The target is a PilZ domain-containing protein from Pseudomonadota.

Target sequence: MSQIDPNETQTMFKPVHRDRRALPRVTLSCPGKVILPGGDVVNVMIYDLSRDGLQIRCGKKAAHAINPSGKAVKDGAAPLEIQVLFYVPLDSGKGRVKAKGKLMYFSLIAPDIVTLGLKFKSISSSGVEHLRSVVKSALEAL

Starting minibinder: MIKLKESEVVLIEYVDFRYEYRIIIVDLNTDSFLGILQLEDGIATEEEAKRIAKEKYGLTPVDQ

In silico complex, binder last:
Amino acid sequence: MSQIDPNETQTMFKPVHRDRRALPRVTLSCPGKVILPGGDVVNVMIYDLSRDGLQIRCGKKAAHAINPSGKAVKDGAAPLEIQVLFYVPLDSGKGRVKAKGKLMYFSLIAPDIVTLGLKFKSISSSGVEHLRSVVKSALEAL
Amino acid sequence: MIKLKESEVVLIEYVDFRYEYRIIIVDLNTDSFLGILQLEDGIATEEEAKRIAKEKYGLTPVDQ
């Protein structure tokens, strides 16, 4: 938390296009929230948004709150499901996205920064439209 | 240049839902996120990931 300025919101779309058949994704850096089963909220940063998933970045304490076991998903165990809420930039303002994702991988990327790779399980219907618009706009801006 | 601990190996991992590879260091003695360090992600091919591991980080990934 202290290594990431919560007031510094940077919504930046940078297309990553490597293969014509790969699903498009964009580099996105914006604040988001993980909603825990008990209703508590963990502030995180949202990265690398695509139609199929995203990355979360947060500190170790937040990562343990999200995944209390702390264990890697290495042996085909059922993935932890994580509820995420965030807003993406649209021409008309901001679009709310509420989603559930499966925790597919996680790792340190720095001493107190953890990245969590989420594959979407479900996304709110308006969230789906917002995500399509953001990804499409980023690809057309190439 | 990164120096590995004796318990650490370098892997190139394919992330199927993102259609990309990542370069990670795994501490074989740790069974949690604390034992996995991601050096780089978003890499299009395994060969490019191997090249980056060697040229940028001075590391040789193990065979998978």
């Amino acid at each position: 938390m202290s290594q990431i300025d919560p007031n510094e919101t940077q919504t930046m779309f940078k297309p990553v296009h490597r293969d014509r058949r790969a699903l498009p994704r964009v580099t996105l850096s914006c604040p988001g929230k993980v909603i825990l089963p008990g209703g508590d909220v963990v502030n995180v940063m949202i990265y690398d948004l695509s139609r199929d998933g995203l990355q979360i970045r947060c500190g170790k304490k937040a990562a343990h709150a999200i995944n209390p076991s702390g264990k890697a998903v290495k042996d085909g165990a059922a993935p932890l499901e994580i509820q995420v809420l965030f807003y993406v930039p649209l021409d008309s303002g901001k679009g709310r996205v509420k989603a559930k994702g499966k925790l597919m991988y996680f790792s340190l990327i720095a001493p107190d920064i953890v990245t969590l790779g989420l594959k979407f399980k479900s996304i709110s219907s308006s969230g789906v439209e917002h995500l399509r618009s953001v990804v499409k706009s980023a690809l057309e801006a190439l | 240049m990164i120096k590995l601990k004796e318990s650490e190996v370098v892997l190139i991992e394919y992330v199927d839902f993102r259609y990309e590879y990542r370069i990670i260091i795994v501490d074989l003695n740790t069974d949690s996120f604390l034992g996995i360090l991601q050096l780089e992600d978003g890499i299009a091919t395994e060969e490019e990931a191997k090249r980056i591991a060697k040229e940028k980080y001075g590391l040789t990934p193990v065979d998978q």

Every structure and outcome here comes from a computer prediction, with nothing measured in the lab.

## Trial 1: Positions 38, 41 and 42

Q38->N + D41->Q + G42->Y makes the modelled interaction much weaker than that of the starting design, the current lead. In the lead, binder Q38 sits on the third strand, pairing its backbone with target L108 and resting against I109. In the following loop, D41 hydrogen-bonds to target Q55, while G42 only grazes target R18 and R25. The variant has no reliable pose, so the loss cannot be traced to one replacement.

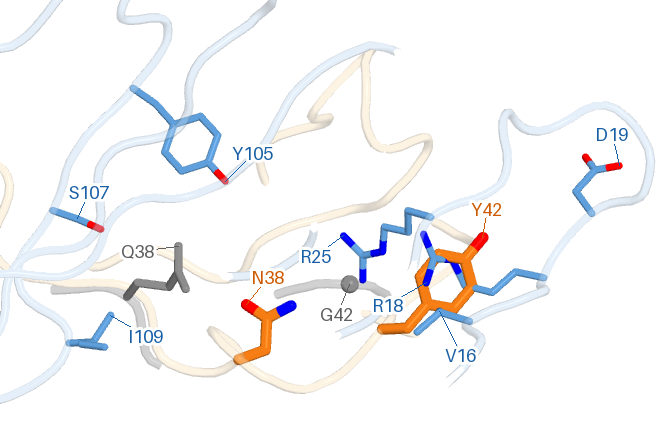
G42->Y and Q38->N overlaid on the lead's pose near target R18, R25, S107 and I109, with old side chains gray, new ones orange and target residues blue. Here and below, any dashes link polar atoms that lie close in one sampled model; some don't hold up in repeat predictions, and the text doesn't count them.

## Trial 2: Positions 20, 33 and 44

With E20->K + F33->D + A44->L, the modelled interaction weakens sharply. Binder E20 forms salt bridges with target R18 and R25, which a lysine would be expected to repel. Binder F33 lies against target H64, G70, F106 and V114, a largely nonpolar patch ill suited to aspartate, while A44 has no steady contact. Either charge change could be responsible, but no dependable complex emerges to separate them.

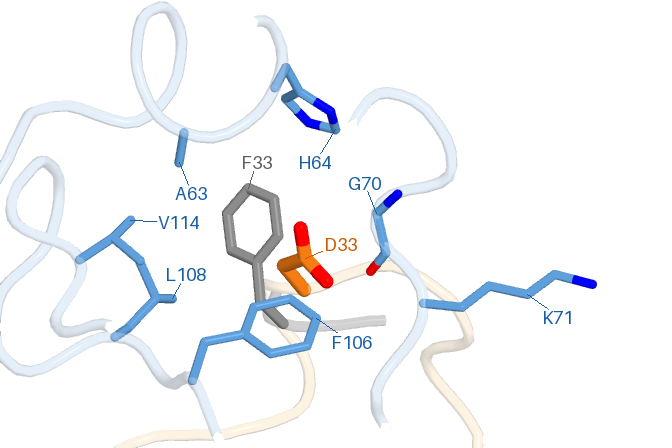
F33->D overlaid on the lead's pose, among target H64, G70, F106 and V114.

## Trial 3: Position 40

E40->R leaves the modelled interaction far weaker, with no convincing binding pose. Binder E40, on the third strand, has no steady contact with the target, so contacts do not explain the result. The charge reversal might disturb the binder itself or its approach to an arginine-rich surface.

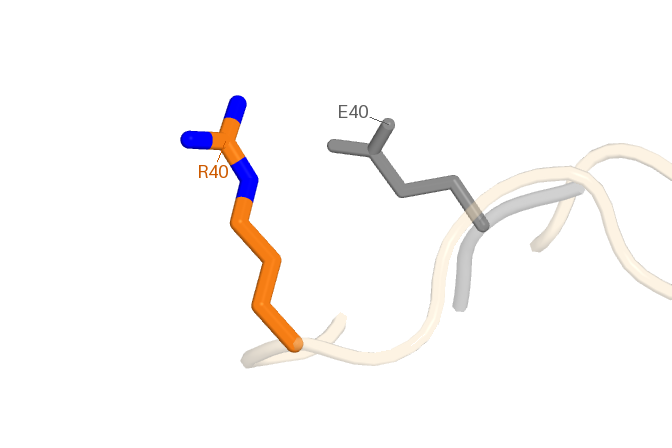
E40->R overlaid on the lead's pose, with no target residue close enough to draw.

## Trial 4: Positions 32, 33 and 37

The modelled interaction gets weaker with S32->H + F33->I + L37->M. Binder H32 settles against target G70, which the serine only brushed, and M37 keeps the leucine's contacts with target L108 and I109. Binder I33 retains the backbone hydrogen bond to target G70 and still touches F106 and V114, but loses H64. Elsewhere, binder Y19 gains contact with target D19 and R21. Losing the ring at 33 is a plausible cost, though this trial does not isolate it.

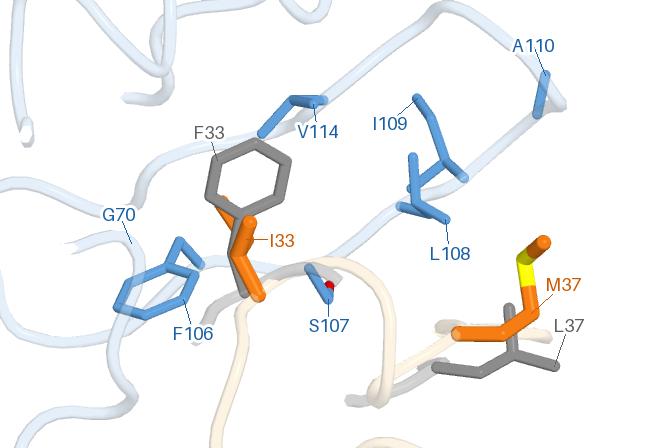
F33->I and L37->M beside target G70, F106, L108, I109 and V114.

## Trial 5: Position 33

On its own, F33->I makes the modelled interaction much weaker. The backbone bond to target G70 survives, and the isoleucine touches target F106, S107 and V114, but the packing against H64 and G70 is gone. Being hydrophobic is apparently not enough here: a short, branched side chain seems unable to span the patch as a flat ring does. The larger loss than in trial 4 suggests that the other replacements there partly compensate.

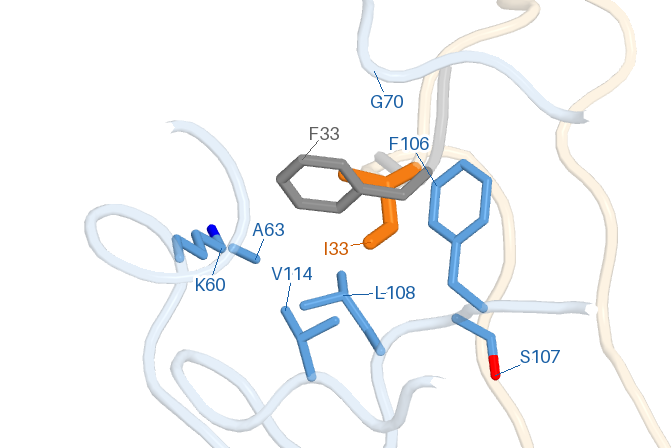
F33->I among target A63, G70, F106, S107 and V114.

## Trial 6: Positions 13, 44 and 46

E13->K + A44->D + E46->K strengthens the modelled interaction, and all three replacements go into the new lead. Binder position 13, on the first strand, and position 46, in the helix, have no steady target contact before or after. The new D44 only skims target R18. An acid near that arginine could help, as could a changed charge balance within the binder, but the contacts single out no cause.

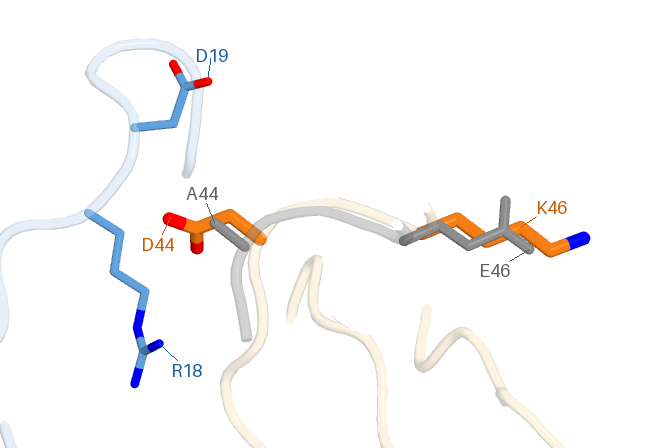
A44->D and E46->K, with target R18 and D19.

## Trial 7: Positions 22, 32 and 33

R22->E + S32->A + F33->Y gives a much weaker modelled interaction and no trustworthy pose. In the current lead, binder R22 extends from the second strand to lie on target Y105 and hydrogen-bond to S107, a reach that glutamate may lack. Binder S32 sits lightly by target G70, K71 and A72. Tyrosine keeps the ring at 33 but adds a hydroxyl that might be hard to accommodate. Their separate effects remain unknown.

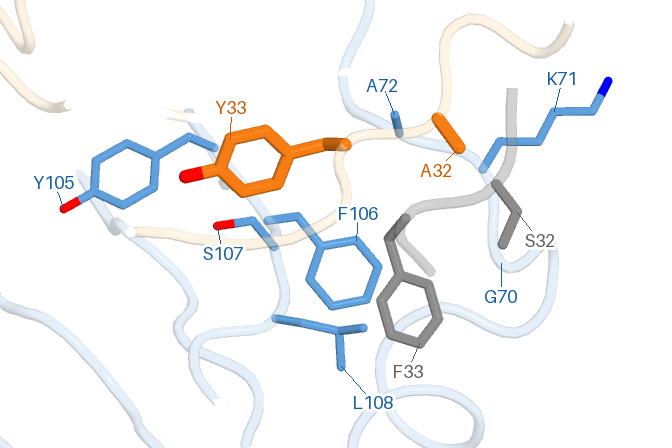
F33->Y and S32->A overlaid on the lead's pose, near target G70, K71, A72 and F106.

## Trial 8: Positions 17, 31 and 34

The modelled interaction falls off steeply with F17->H + D31->E + L34->Y. In the lead, binder F17 rests on target G53, M104, L118 and K119. D31 touches target K71 and makes a backbone bond with A72, and L34 lies against target K60 and L108. A more polar ring at 17 or a bulkier one at 34 could spoil these fits, but the variant's placement is too uncertain to tell.

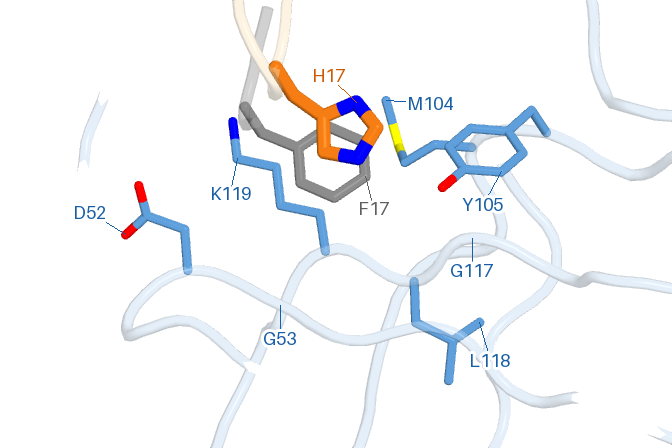
F17->H near target G53, M104, L118 and K119.

## Trial 9: Position 28

L28->K makes the modelled interaction stronger and is carried forward. Neither side chain at this binder loop position holds a steady contact with the target, so the interface offers no direct explanation. If the site is exposed, lysine may simply suit the surrounding water better than leucine.

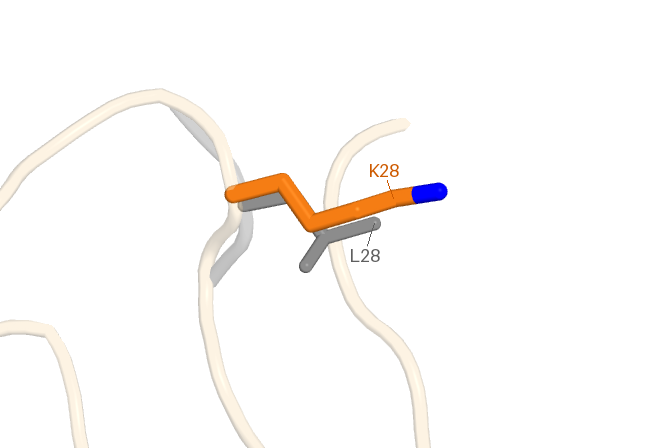
L28->K, with no target residue near enough to be shown.

## Trial 10: Positions 17, 33 and 36

After F17->E + F33->Q + I36->L, the modelled interaction is far weaker and the binder finds no reliable placement. Both phenylalanines give way to polar side chains, removing the ring over target M104 and L118 and the one by target H64 and F106. Binder I36, which touches target S107 and pairs its backbone with L108, changes more modestly. Lost nonpolar packing is the likeliest reading, although no replacement is isolated.

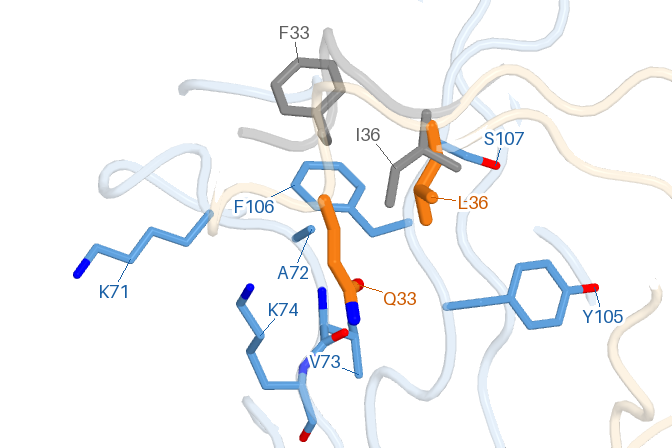
F33->Q and I36->L overlaid on the lead's pose, near target K71, A72, F106 and S107.

## Trial 11: Position 40

Tried on the current lead, E40->R again makes the modelled interaction much weaker. As in trial 3, binder E40 has no steady target partner and the variant lacks a credible pose. The cause stays unclear, but the penalty persists despite the charge changes made elsewhere since then.

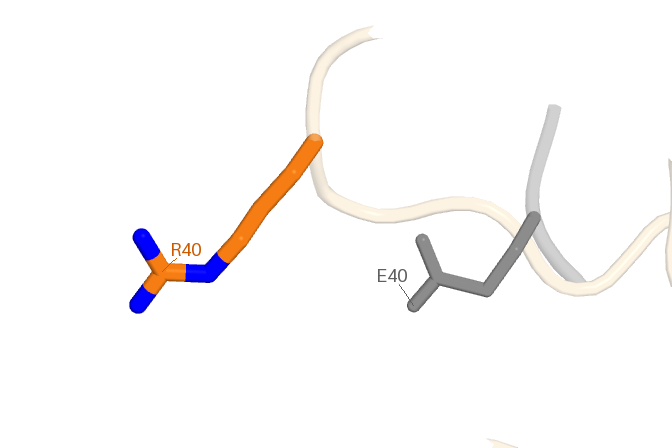
E40->R overlaid on the lead's pose, with no target residue within drawing range.

## Trial 12: Position 33

F33->A weakens the modelled interaction. The alanine keeps the backbone bond to target G70 and touches A72 and F106, but gives up packing on A63, H64, G70 and V114. Binder Y19 picks up a contact with target R21. The loss is milder than with isoleucine, though against a different lead, so size alone does not seem to order the results. Both replacements point to the value of the ring's broad contact.

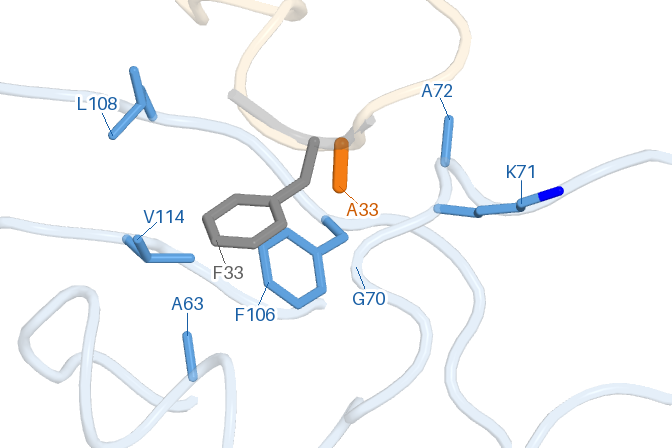
F33->A with target A63, G70, A72, F106 and V114.

## Trial 13: Positions 18, 34 and 38

R18->Y + L34->V + Q38->V greatly weakens the modelled interaction. Binder R18 forms a salt bridge with target D48, hydrogen-bonds to its backbone and lies against Q55, despite the nearby positive charge of target R25. Tyrosine cannot supply that salt bridge. The valines also shorten the side chains that meet target K60 and L108, from position 34, and I109, from position 38. With the pose unresolved, any of these could contribute.

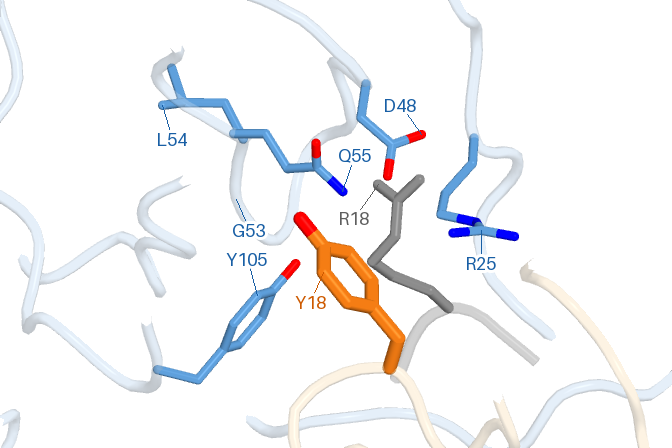
R18->Y near target R25, D48, Q55 and Y105.

## Trial 14: Position 38

The modelled interaction becomes much weaker with Q38->Y, and no dependable pose remains. Binder Q38 lies where the third strand pairs with target L108, next to I109. Tyrosine could in principle make the same backbone bond, so the side chain is the likely problem. Its rigid ring may not fit where a slender, flexible glutamine does.

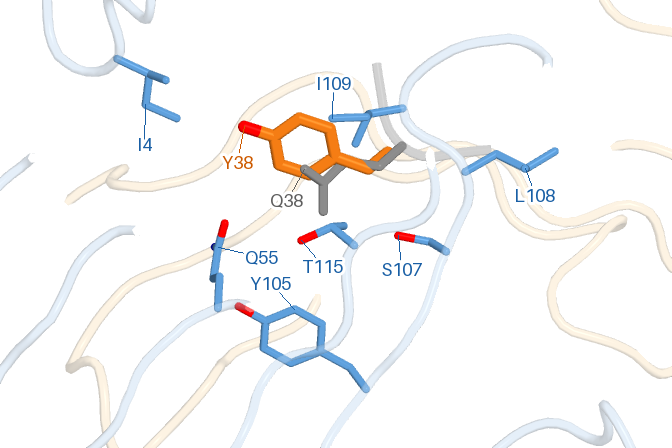
Q38->Y among target Q55, Y105, S107, L108 and I109.

## Trial 15: Positions 19, 22 and 38

Y19->D + R22->E + Q38->M also yields a far weaker modelled interaction, with the binder's position uncertain. The second strand gains two acids in place of Y19, which touches target A22, and R22, which engages target Y105 and S107. Methionine at 38 is similar in length to glutamine but lacks its amide. R22->E also appears in trial 7, which makes it a suspect, though it is never tested alone.

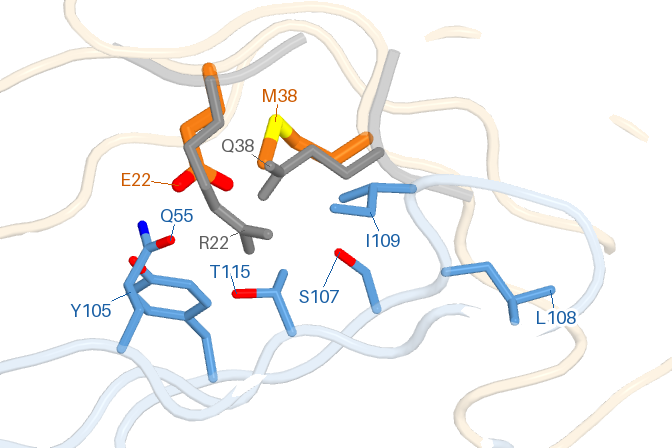
Q38->M and R22->E near target Q55, Y105, S107 and I109.

## Trial 16: Position 17

F17->M weakens the modelled interaction considerably. The methionine still reaches target M104, L118 and K119 and adds Y105, but loses D52, G53 and G117. Its neighbours change too: binder R18 loses its hydrogen bond to the backbone of target D48, E20 loses its salt bridge with target R25, and binder R22 switches its hydrogen bond from target S107 to Y105.

New contacts from binder S32 to target G70 and from Q38 to target S107 do not make up for this. The ring probably both covers the flat, glycine-containing patch and holds nearby polar side chains in position.

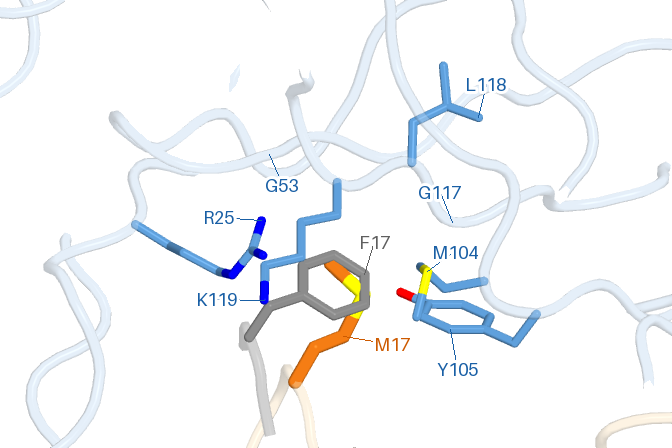
F17->M among target G53, M104, Y105, G117, L118 and K119.

## Trial 17: Position 30

With T30->S, the modelled interaction gets stronger, and the variant becomes the current lead. This binder loop position has no steady target contact in either form. Dropping a methyl group might ease the loop leading into D31, S32 and F33, but the contacts do not establish a reason.

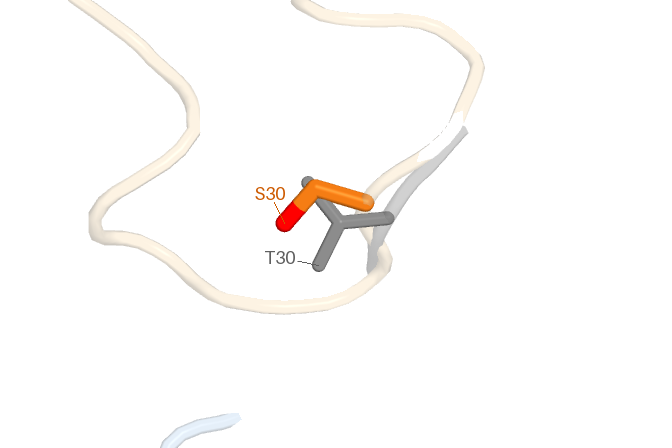
T30->S, with no target residue close enough to appear.

## Trial 18: Position 37

L37->F leaves the modelled interaction essentially unchanged, so the lead keeps its leucine. The phenylalanine preserves this strand position's packing on target L108 and I109 and extends it to A110. The site appears to accept a larger hydrophobic side chain without rewarding the extra contact.

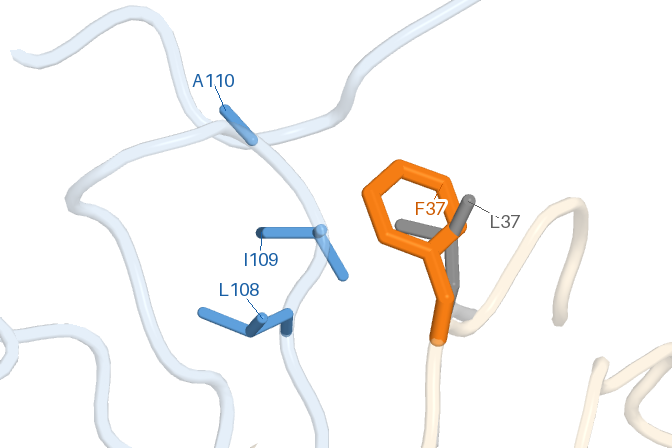
L37->F beside target L108, I109 and A110.

## What this target wants

The best design overall comes from trial 17 and carries E13->K + L28->K + T30->S + A44->D + E46->K. Its modelled interaction is much stronger than the starting design's, and its interface is predicted with confidence.

Final minibinder: MIKLKESEVVLIKYVDFRYEYRIIIVDKNSDSFLGILQLEDGIDTKEEAKRIAKEKYGLTPVDQ

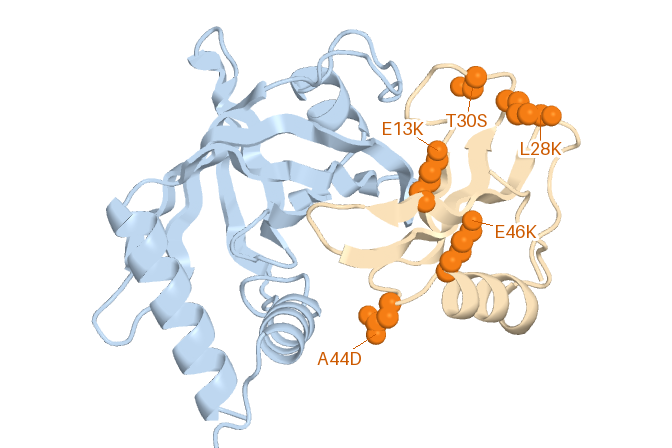
The whole final complex, with the target pale blue, the binder pale orange and side chains that differ from the start as orange spheres.

The predictions favor phenylalanine at two binder positions: 17, over target G53, M104, G117, L118 and K119, and 33, against target A63, H64, G70, F106 and V114. Even hydrophobic substitutes weaken the modelled interaction when tested alone. Between these anchors, binder I36 and Q38 pair their backbones with target L108. Glutamine is preferred to tyrosine at 38, while 37 takes leucine or phenylalanine.

The predicted interface also retains binder R18 opposite target D48, E20 opposite R25, R22 on Y105 and S107, L34 on K60 and L108, and D41 by Q55. These are sensible pairings to keep, though they are only ever altered in combination with other positions.

The predictions argue against giving up either anchoring ring, placing tyrosine at 38 or putting arginine at 40. The gains all come from positions with little or no target contact, so they favor preserving this binding face and tuning the residues around it.